Designing a minibinder against TlpA

The target is the thiol:disulfide interchange protein TlpA from Pseudomonadota, a member of the thioredoxin family.

Target sequence: MAFAKTPGEVAVGAVLPDATMTGLTVPYRKLSDFRGKPLIINVWASWCGPCRAEMGSLERLSRLKGASQFTLIGISTDDHPEAALVFVQRTGTSFGHFIDQRLVLENMLGADRLPLTVLVDAQGRVVDKIVGAREWDSPESLKLIGKAFRIRL

Starting binder, 71 residues: DDDDDYVAEELIEELLEALKEYGFDEPYEEFSEYFKDPKNRTSEAFMPLRRFVHEQFKERGLDLVEYRLRR

In silico complex, binder last:
């Protein structure tokens, strides 16, 4: 594992500091607004092929019976919001998306490779970070999420 | 096609122009040479360029979002 740290990156095991998230498909929110429930954060960009490849599985995950036990959000790191909006339209995801044009959240979450999925517990603590595309509704992914959040999927 | 991991030349050129305009001649030349080969225009290769430009703008008190709006 390379220690190419960005200043301000939050390590696994630490609590995410509060931050304002500019809305892309939903109104702006603060990260602290999501405390009280497990949170999955998917960091992506419209120019990222592997990000596009996994979006269908994230949508399927969001529609599972047990998905009400957590919140799923997307954070675009696009420089151009209009491209991010087209991407959301083309991938057909229904969960809320935010945009991080100044890469504040990218730095905090350590998203130096995309896609990045961050699992955050109900207290705001980072439980896991998963780099790369994945089939998020697969049995393996459901086990990963279930263990991380201590829930049944 | 749309599903390939390929970053549009226009996005790469935007960041290269920012480097050139603000006097980052060595990084400009290095990244320009690297991205001449279309095989190198991947999201993985694009990230270092993107991060470099954002970091250098921030270090100088510049705002890349505002820079793009002026262009």
């Amino acid at each position: 594992m390379a220690f190419a740290k960005t200043p301000g990156e939050v390590a696994v095991g630490a609590v995410l500091p509060d931050a304002t998230m500019t809305g892309l498909t939903v109104p702006y929110r603060k990260l602290s607004d999501f405390r009280g429930k497990p949170l999955i954060i998917n960091v992506w960009a419209s120019w990222c092929g592997p990000c596009r490849a996994e979006m269908g599985s994230l949508e399927r995950l969001s529609r599972l019976k047990g998905a009400s036990q957590f919140t799923l959000i997307g954070i675009s790191t696009d420089d151009h919001p209009e491209a991010a909006l087209v991407f959301v339209q083309r991938t057909g995801t229904s969960f809320g998306h935010f945009i991080d044009q100044r890469l504040v959240l990218e730095n905090m979450l350590g998203a130096d490779r995309l896609p990045l999925t961050v699992l955050v517990d109900a207290q705001g603590r980072v439980v896991d970070k998963i780099v790369g595309a994945r089939e998020w509704d697969s049995p393996e992914s459901l086990k990963l999420i279930g263990k991380a959040f201590r829930i049944r999927l | 096609d749309d599903d390939d991991d390929y970053v549009a030349e226009e996005l790469i050129e935007e960041l290269l122009e920012a480097l050139k305009e603000y006097g980052f001649d060595e990084p400009y030349e290095e990244f320009s040479e690297y991205f001449k080969d279309p095989k190198n225009r991947t999201s993985e290769a694009f990230m270092p360029l993107r991060r470099f430009v954002h970091e250098q703008f921030k270090e100088r008190g510049l705002d890349l979002v505002e820079y793009r709006l002026r262009r």

The site on the target is mostly loops. It includes W47 and the adjoining C48, G49 and P50, the polar stretch from T77 to H80, and a mixed charged and hydrophobic surface between Q101 and L114. All structures and outcomes here are computed, not measured. Each trial edits the incumbent, meaning the best design so far, and is compared with it.

Trial 1. With R51Y in place, predicted binding is weaker than for the incumbent. R51, in binder helix 3, forms a salt bridge with target E106, whereas tyrosine only grazes target E106 and N107. Losing the charge pair probably explains the drop, and the edit is discarded.

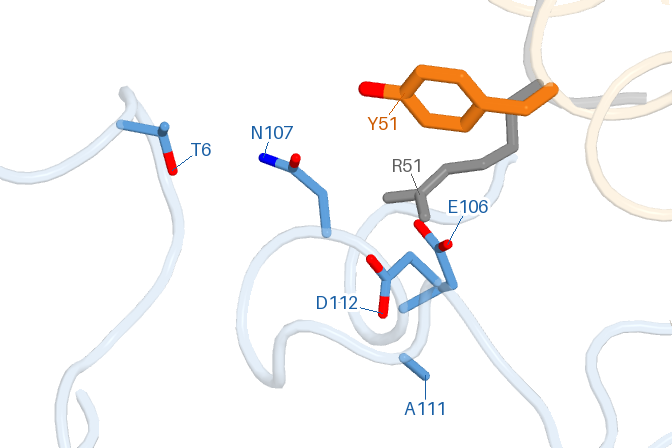
R51Y near target E106 and N107, with the old side chain gray, the new one orange and target residues blue. Dashes in these pictures mark polar contacts in a single prediction; the text follows the consensus of the predictions, so the two can differ.

Trial 2. The F46M variant is predicted to bind less strongly than the incumbent and is set aside. Both side chains lie against target W47 from helix 3, but a flat ring may suit the tryptophan better than a flexible chain. Binder D5 also loses its hydrogen bond to the target G49 backbone.

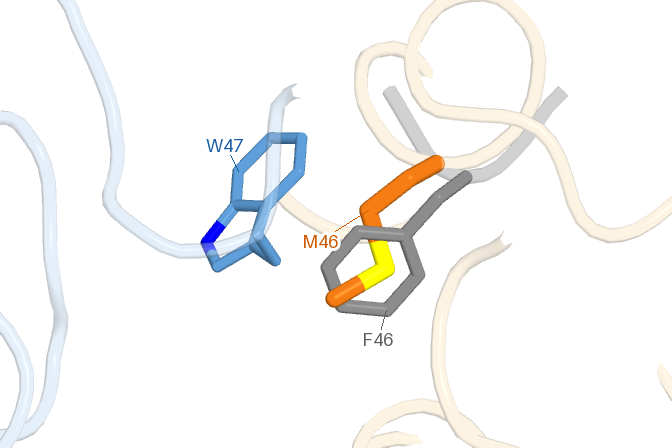
F46M beside target W47.

Trial 3. On this prediction, R50T would make binding much weaker. From helix 3, R50 rests against target W47 and L103, hydrogen-bonds to the T77 backbone and forms salt bridges with D79 and E106. The variant cannot be placed reliably, presumably because short, neutral threonine cannot span this acidic patch. R50 stays.

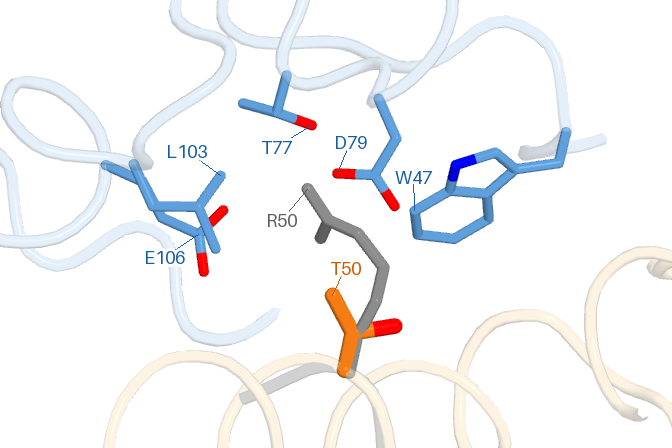
R50T, laid onto the earlier pose, with target W47, T77, D79, L103 and E106.

Trial 4. With M47R and V65E in place, modelled binding is much weaker, and both are dropped. In the incumbent, M47 of helix 3 nestles among target W47, D112 and L114, while V65 of helix 4 leans on target Q101 and R102. The variant's pose is uncertain. Either new charge could disrupt a nonpolar contact.

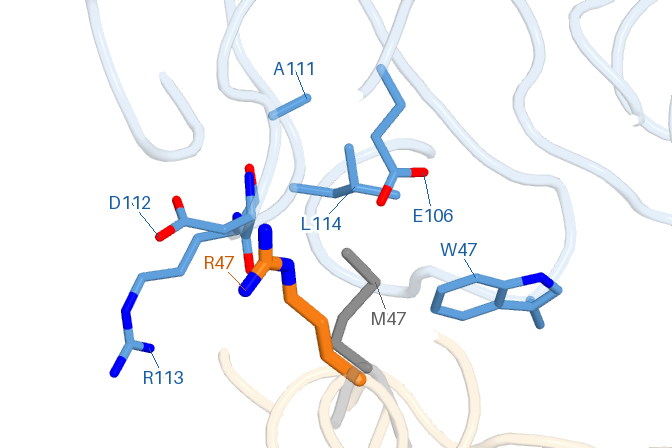
M47R, laid onto the earlier pose, near target W47, D112 and L114.

Trial 5. The D3E variant is expected to bind about as strongly as the incumbent, which stays. Neither acid holds a lasting contact with the target from the binder's N-terminal loop, so the extra length seems to matter little.

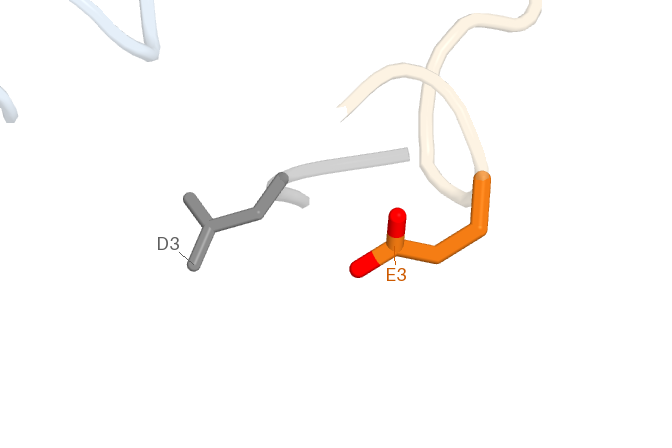
D3E, with the old binder laid onto the new pose and no target residue close enough to draw.

Trial 6. D4Y and E44D together are predicted to make binding stronger, and the variant becomes the incumbent. Neither original residue has a steady target contact. Now Y4, in the N-terminal loop, brushes target G49 and R52, and D44, in helix 3, forms a salt bridge with target R113, though binder R50 leaves target L103. The new charge pair is a plausible cause, but neither edit is tested alone.

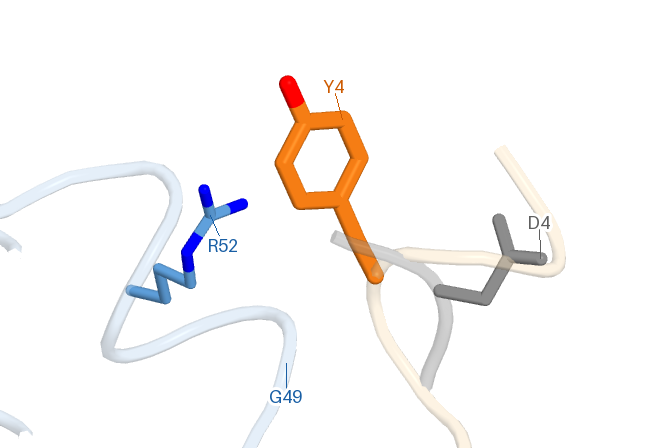
D4Y near target G49 and R52.

Trial 7. With D44L and R68A in place, computed binding is much weaker, and no dependable pose emerges. The edits remove the charges that pair binder D44 with target R113 and binder R68, in helix 4, with target D79. Their combined loss probably accounts for the result, and neither edit is kept.

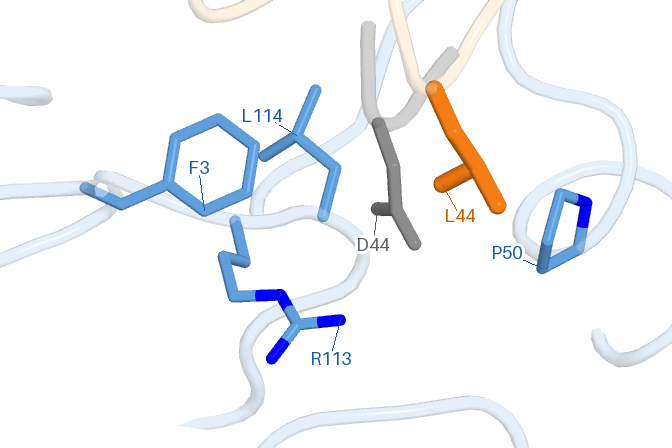
D44L, laid onto the earlier pose, near target R113 and L114.

Trial 8. The F31L variant is predicted to bind more strongly and becomes the incumbent. F31, in helix 2, touches target M1, while leucine has no steady partner. Elsewhere, binder R50, R51 and H54 settle against target L103, E106 and R102 respectively, and binder D5, L11 and S43 lose contacts around target W47 to P50. Any benefit appears indirect, perhaps through a reseating of helix 3.

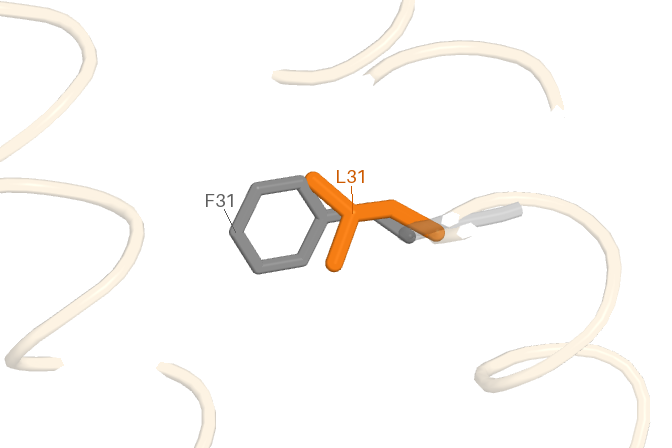
F31L, with the old binder laid onto the new pose and no target residue close enough to draw.

Trial 9. On this prediction, L64Y would leave binding about the same, so it is not adopted. Neither side chain engages the target from helix 4. Changes elsewhere may cancel out: binder E66 gains a salt bridge with target R102, but binder E14 approaches the like-charged target D79.

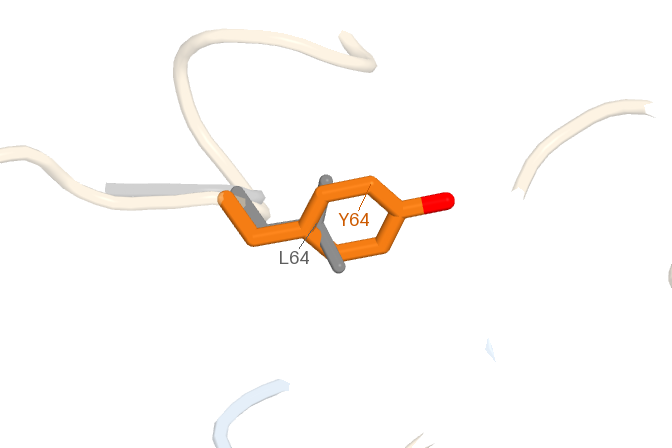
L64Y, with no target residue close enough to draw.

Trial 10. With D44F and R68Q in place, predicted binding is weaker, and the incumbent stands. Binder F44 finds no partner to replace target R113, and binder Q68 only skims target D79. Binder R50 also loses its salt bridge with target E106. Lost charge pairing is the likely cause, though the two edits' shares are unknown.

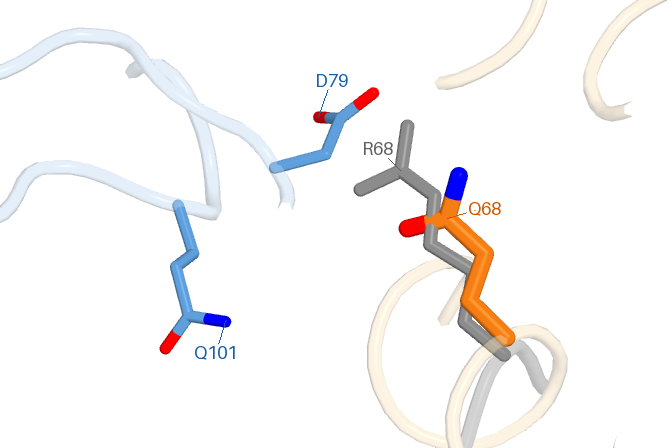
R68Q near target D79 and Q101.

Trial 11. The variant carrying D5L and V65H is expected to bind much less strongly and is discarded. D5, in the N-terminal loop, touches target W47 and C48 and hydrogen-bonds to the G49 backbone, and leucine keeps none of this. Binder H65 retains valine's partners and adds a hydrogen bond to target Q101. The loss at binder position 5 looks responsible, but it is not isolated.

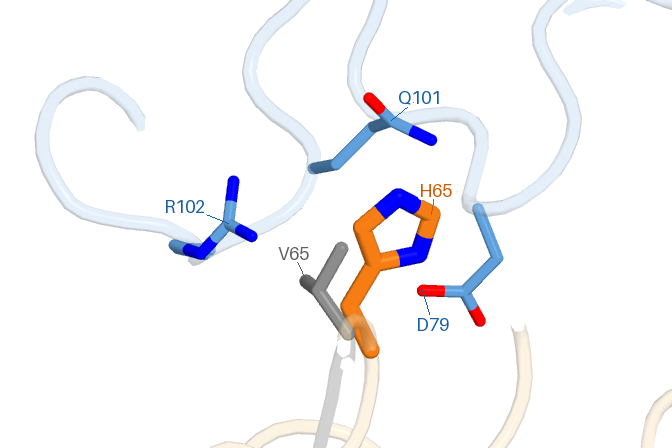
V65H near target Q101 and R102.

Trial 12. D5I with M47Y would, by this prediction, make binding much weaker, so neither is retained. Binder I5 lies against target W47, C48 and P50, but its side chain cannot hydrogen-bond. Binder Y47 keeps methionine's partners, reaches target E106 and hydrogen-bonds to T77. The pose shifts despite these additions, perhaps to make room for the ring.

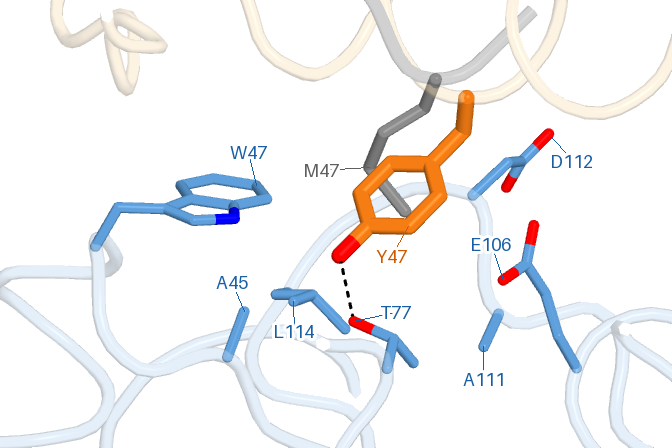
M47Y among target W47, T77, E106, D112 and L114.

Trial 13. With D3S and E14K in place, modelled binding is much weaker, and both are dropped. Binder position 3 gives up only a faint contact with target R113. E14, in helix 1, hydrogen-bonds to target H80, which lysine merely grazes. That lost bond and the reversed charge are the likelier causes, though the edits are not separated.

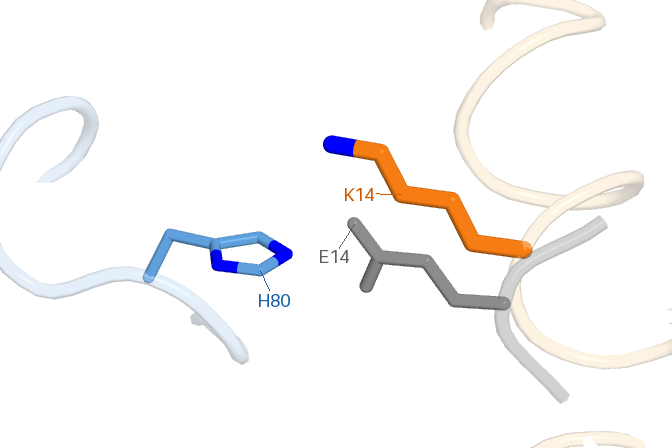
E14K near target H80.

Trial 14. The V65Q and E66W variant is predicted to bind much less strongly and is not kept. In helix 4, Q65 adds hydrogen bonds to target D79 and the Q101 backbone, while binder position 66 stays at the fringe of target R102. Binder R51 and H54 lose some packing, but the contacts do not clearly explain so large a drop.

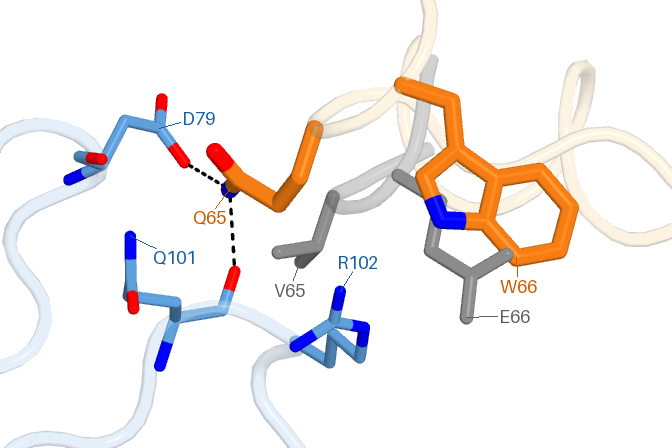
V65Q and E66W near target D79, Q101 and R102.

Trial 15. R50N with D63Y is expected to make binding much weaker, and the incumbent remains. The variant has no trustworthy pose. Like threonine, asparagine lacks the reach and charge to link target D79 and E106. Tyrosine also removes the acid that pairs the binder's loop residue D63 with target R102, so both edits may contribute.

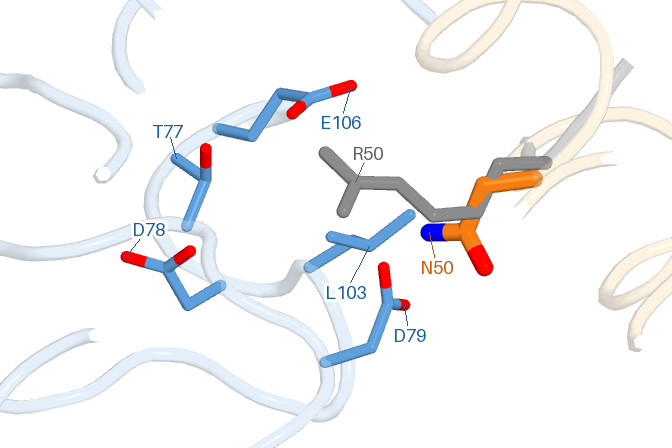
R50N, laid onto the earlier pose, near target T77, D79 and E106.

Trial 16. With M47H in place, predicted binding is much weaker, so methionine stays. Histidine still touches target W47, D112 and L114, and adds hydrogen bonds to E106 and the A111 backbone. However, binder R50 loses its salt bridge with target E106. Together with the arginine and tyrosine variants, this suggests that the pocket prefers a flexible, nonpolar side chain.

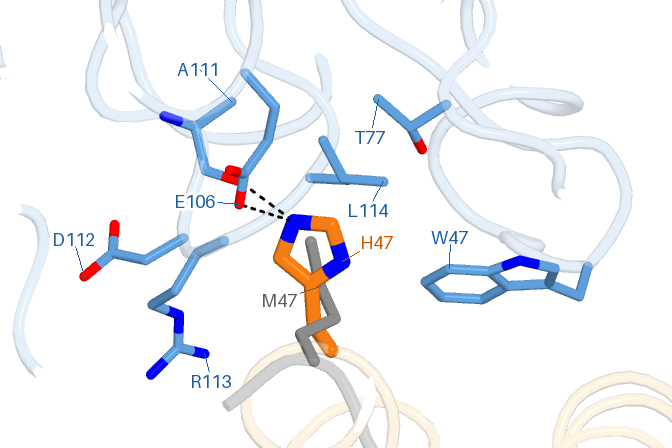
M47H among target W47, E106, A111, D112 and L114.

Trial 17. The R68L variant is computed to bind less strongly and is set aside. Leucine still lies against target D79 but cannot form arginine's salt bridge. This single edit suggests that the charge matters, consistent with the alanine and glutamine variants.

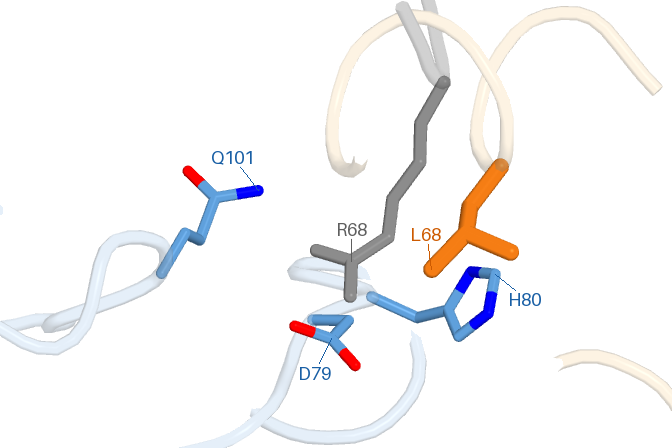
R68L near target D79 and H80.

Trial 18. On this prediction, E14D with R51V would make binding much weaker, and neither is kept. The shorter binder D14 no longer holds target H80. Binder V51 touches target E106 without a salt bridge and loses target T6. The pose shifts, and binder R50 also loses its salt bridge with target E106. Either edit could set off these changes.

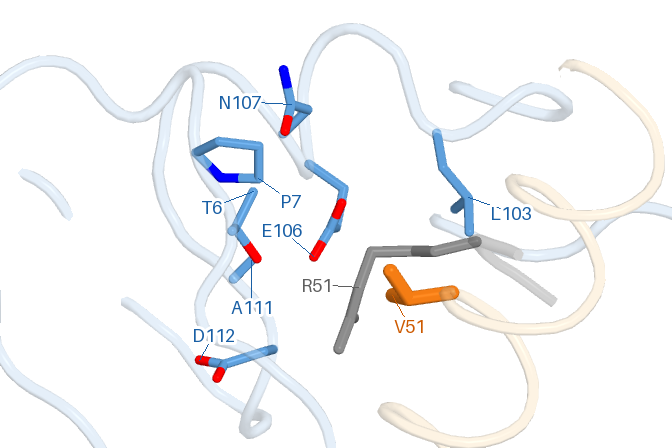
R51V near target T6 and E106.

The best design overall is the incumbent from trial 8, carrying D4Y, F31L and E44D. Its interface is modelled with confidence, and its predicted binding is much stronger than that of the starting binder.

Final sequence: DDDYDYVAEELIEELLEALKEYGFDEPYEELSEYFKDPKNRTSDAFMPLRRFVHEQFKERGLDLVEYRLRR

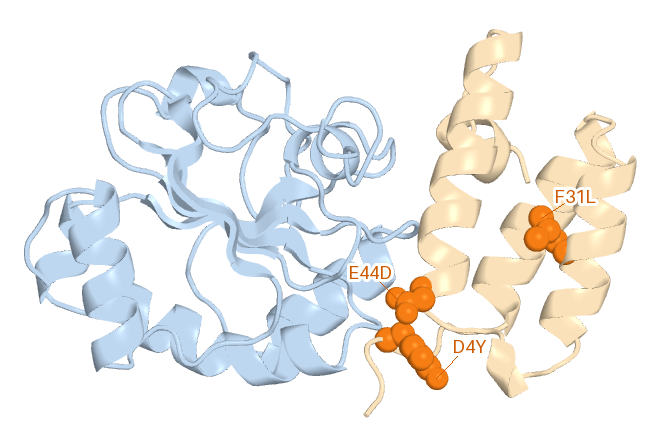
The final complex, with the target pale blue, the binder pale orange and side chains that differ from the start as orange spheres.

For this target, the predictions favor nonpolar packing around its W47, supplied by binder V7, an aromatic F46 and a flexible M47. They also favor long, positive side chains facing its acids: binder R50 between target D79 and E106, R51 at target E106, and R68 at target D79. Of these, binder M47 and R50 give the largest predicted losses when edited alone.

Around that core, the favored design places binder acids D5 at the target G49 backbone, E14 at target H80, D44 at target R113 and D63 at target R102, with a compact V65 against target Q101 and R102. The evidence for these comes from paired edits and is less certain, as is the value of binder Y4. Leucine is favored over phenylalanine at binder position 31, even without a steady target contact.

The predictions argue against neutralizing the paired charges, putting polar rings at binder position 47, or adding hydrogen bonds at the expense of existing salt bridges.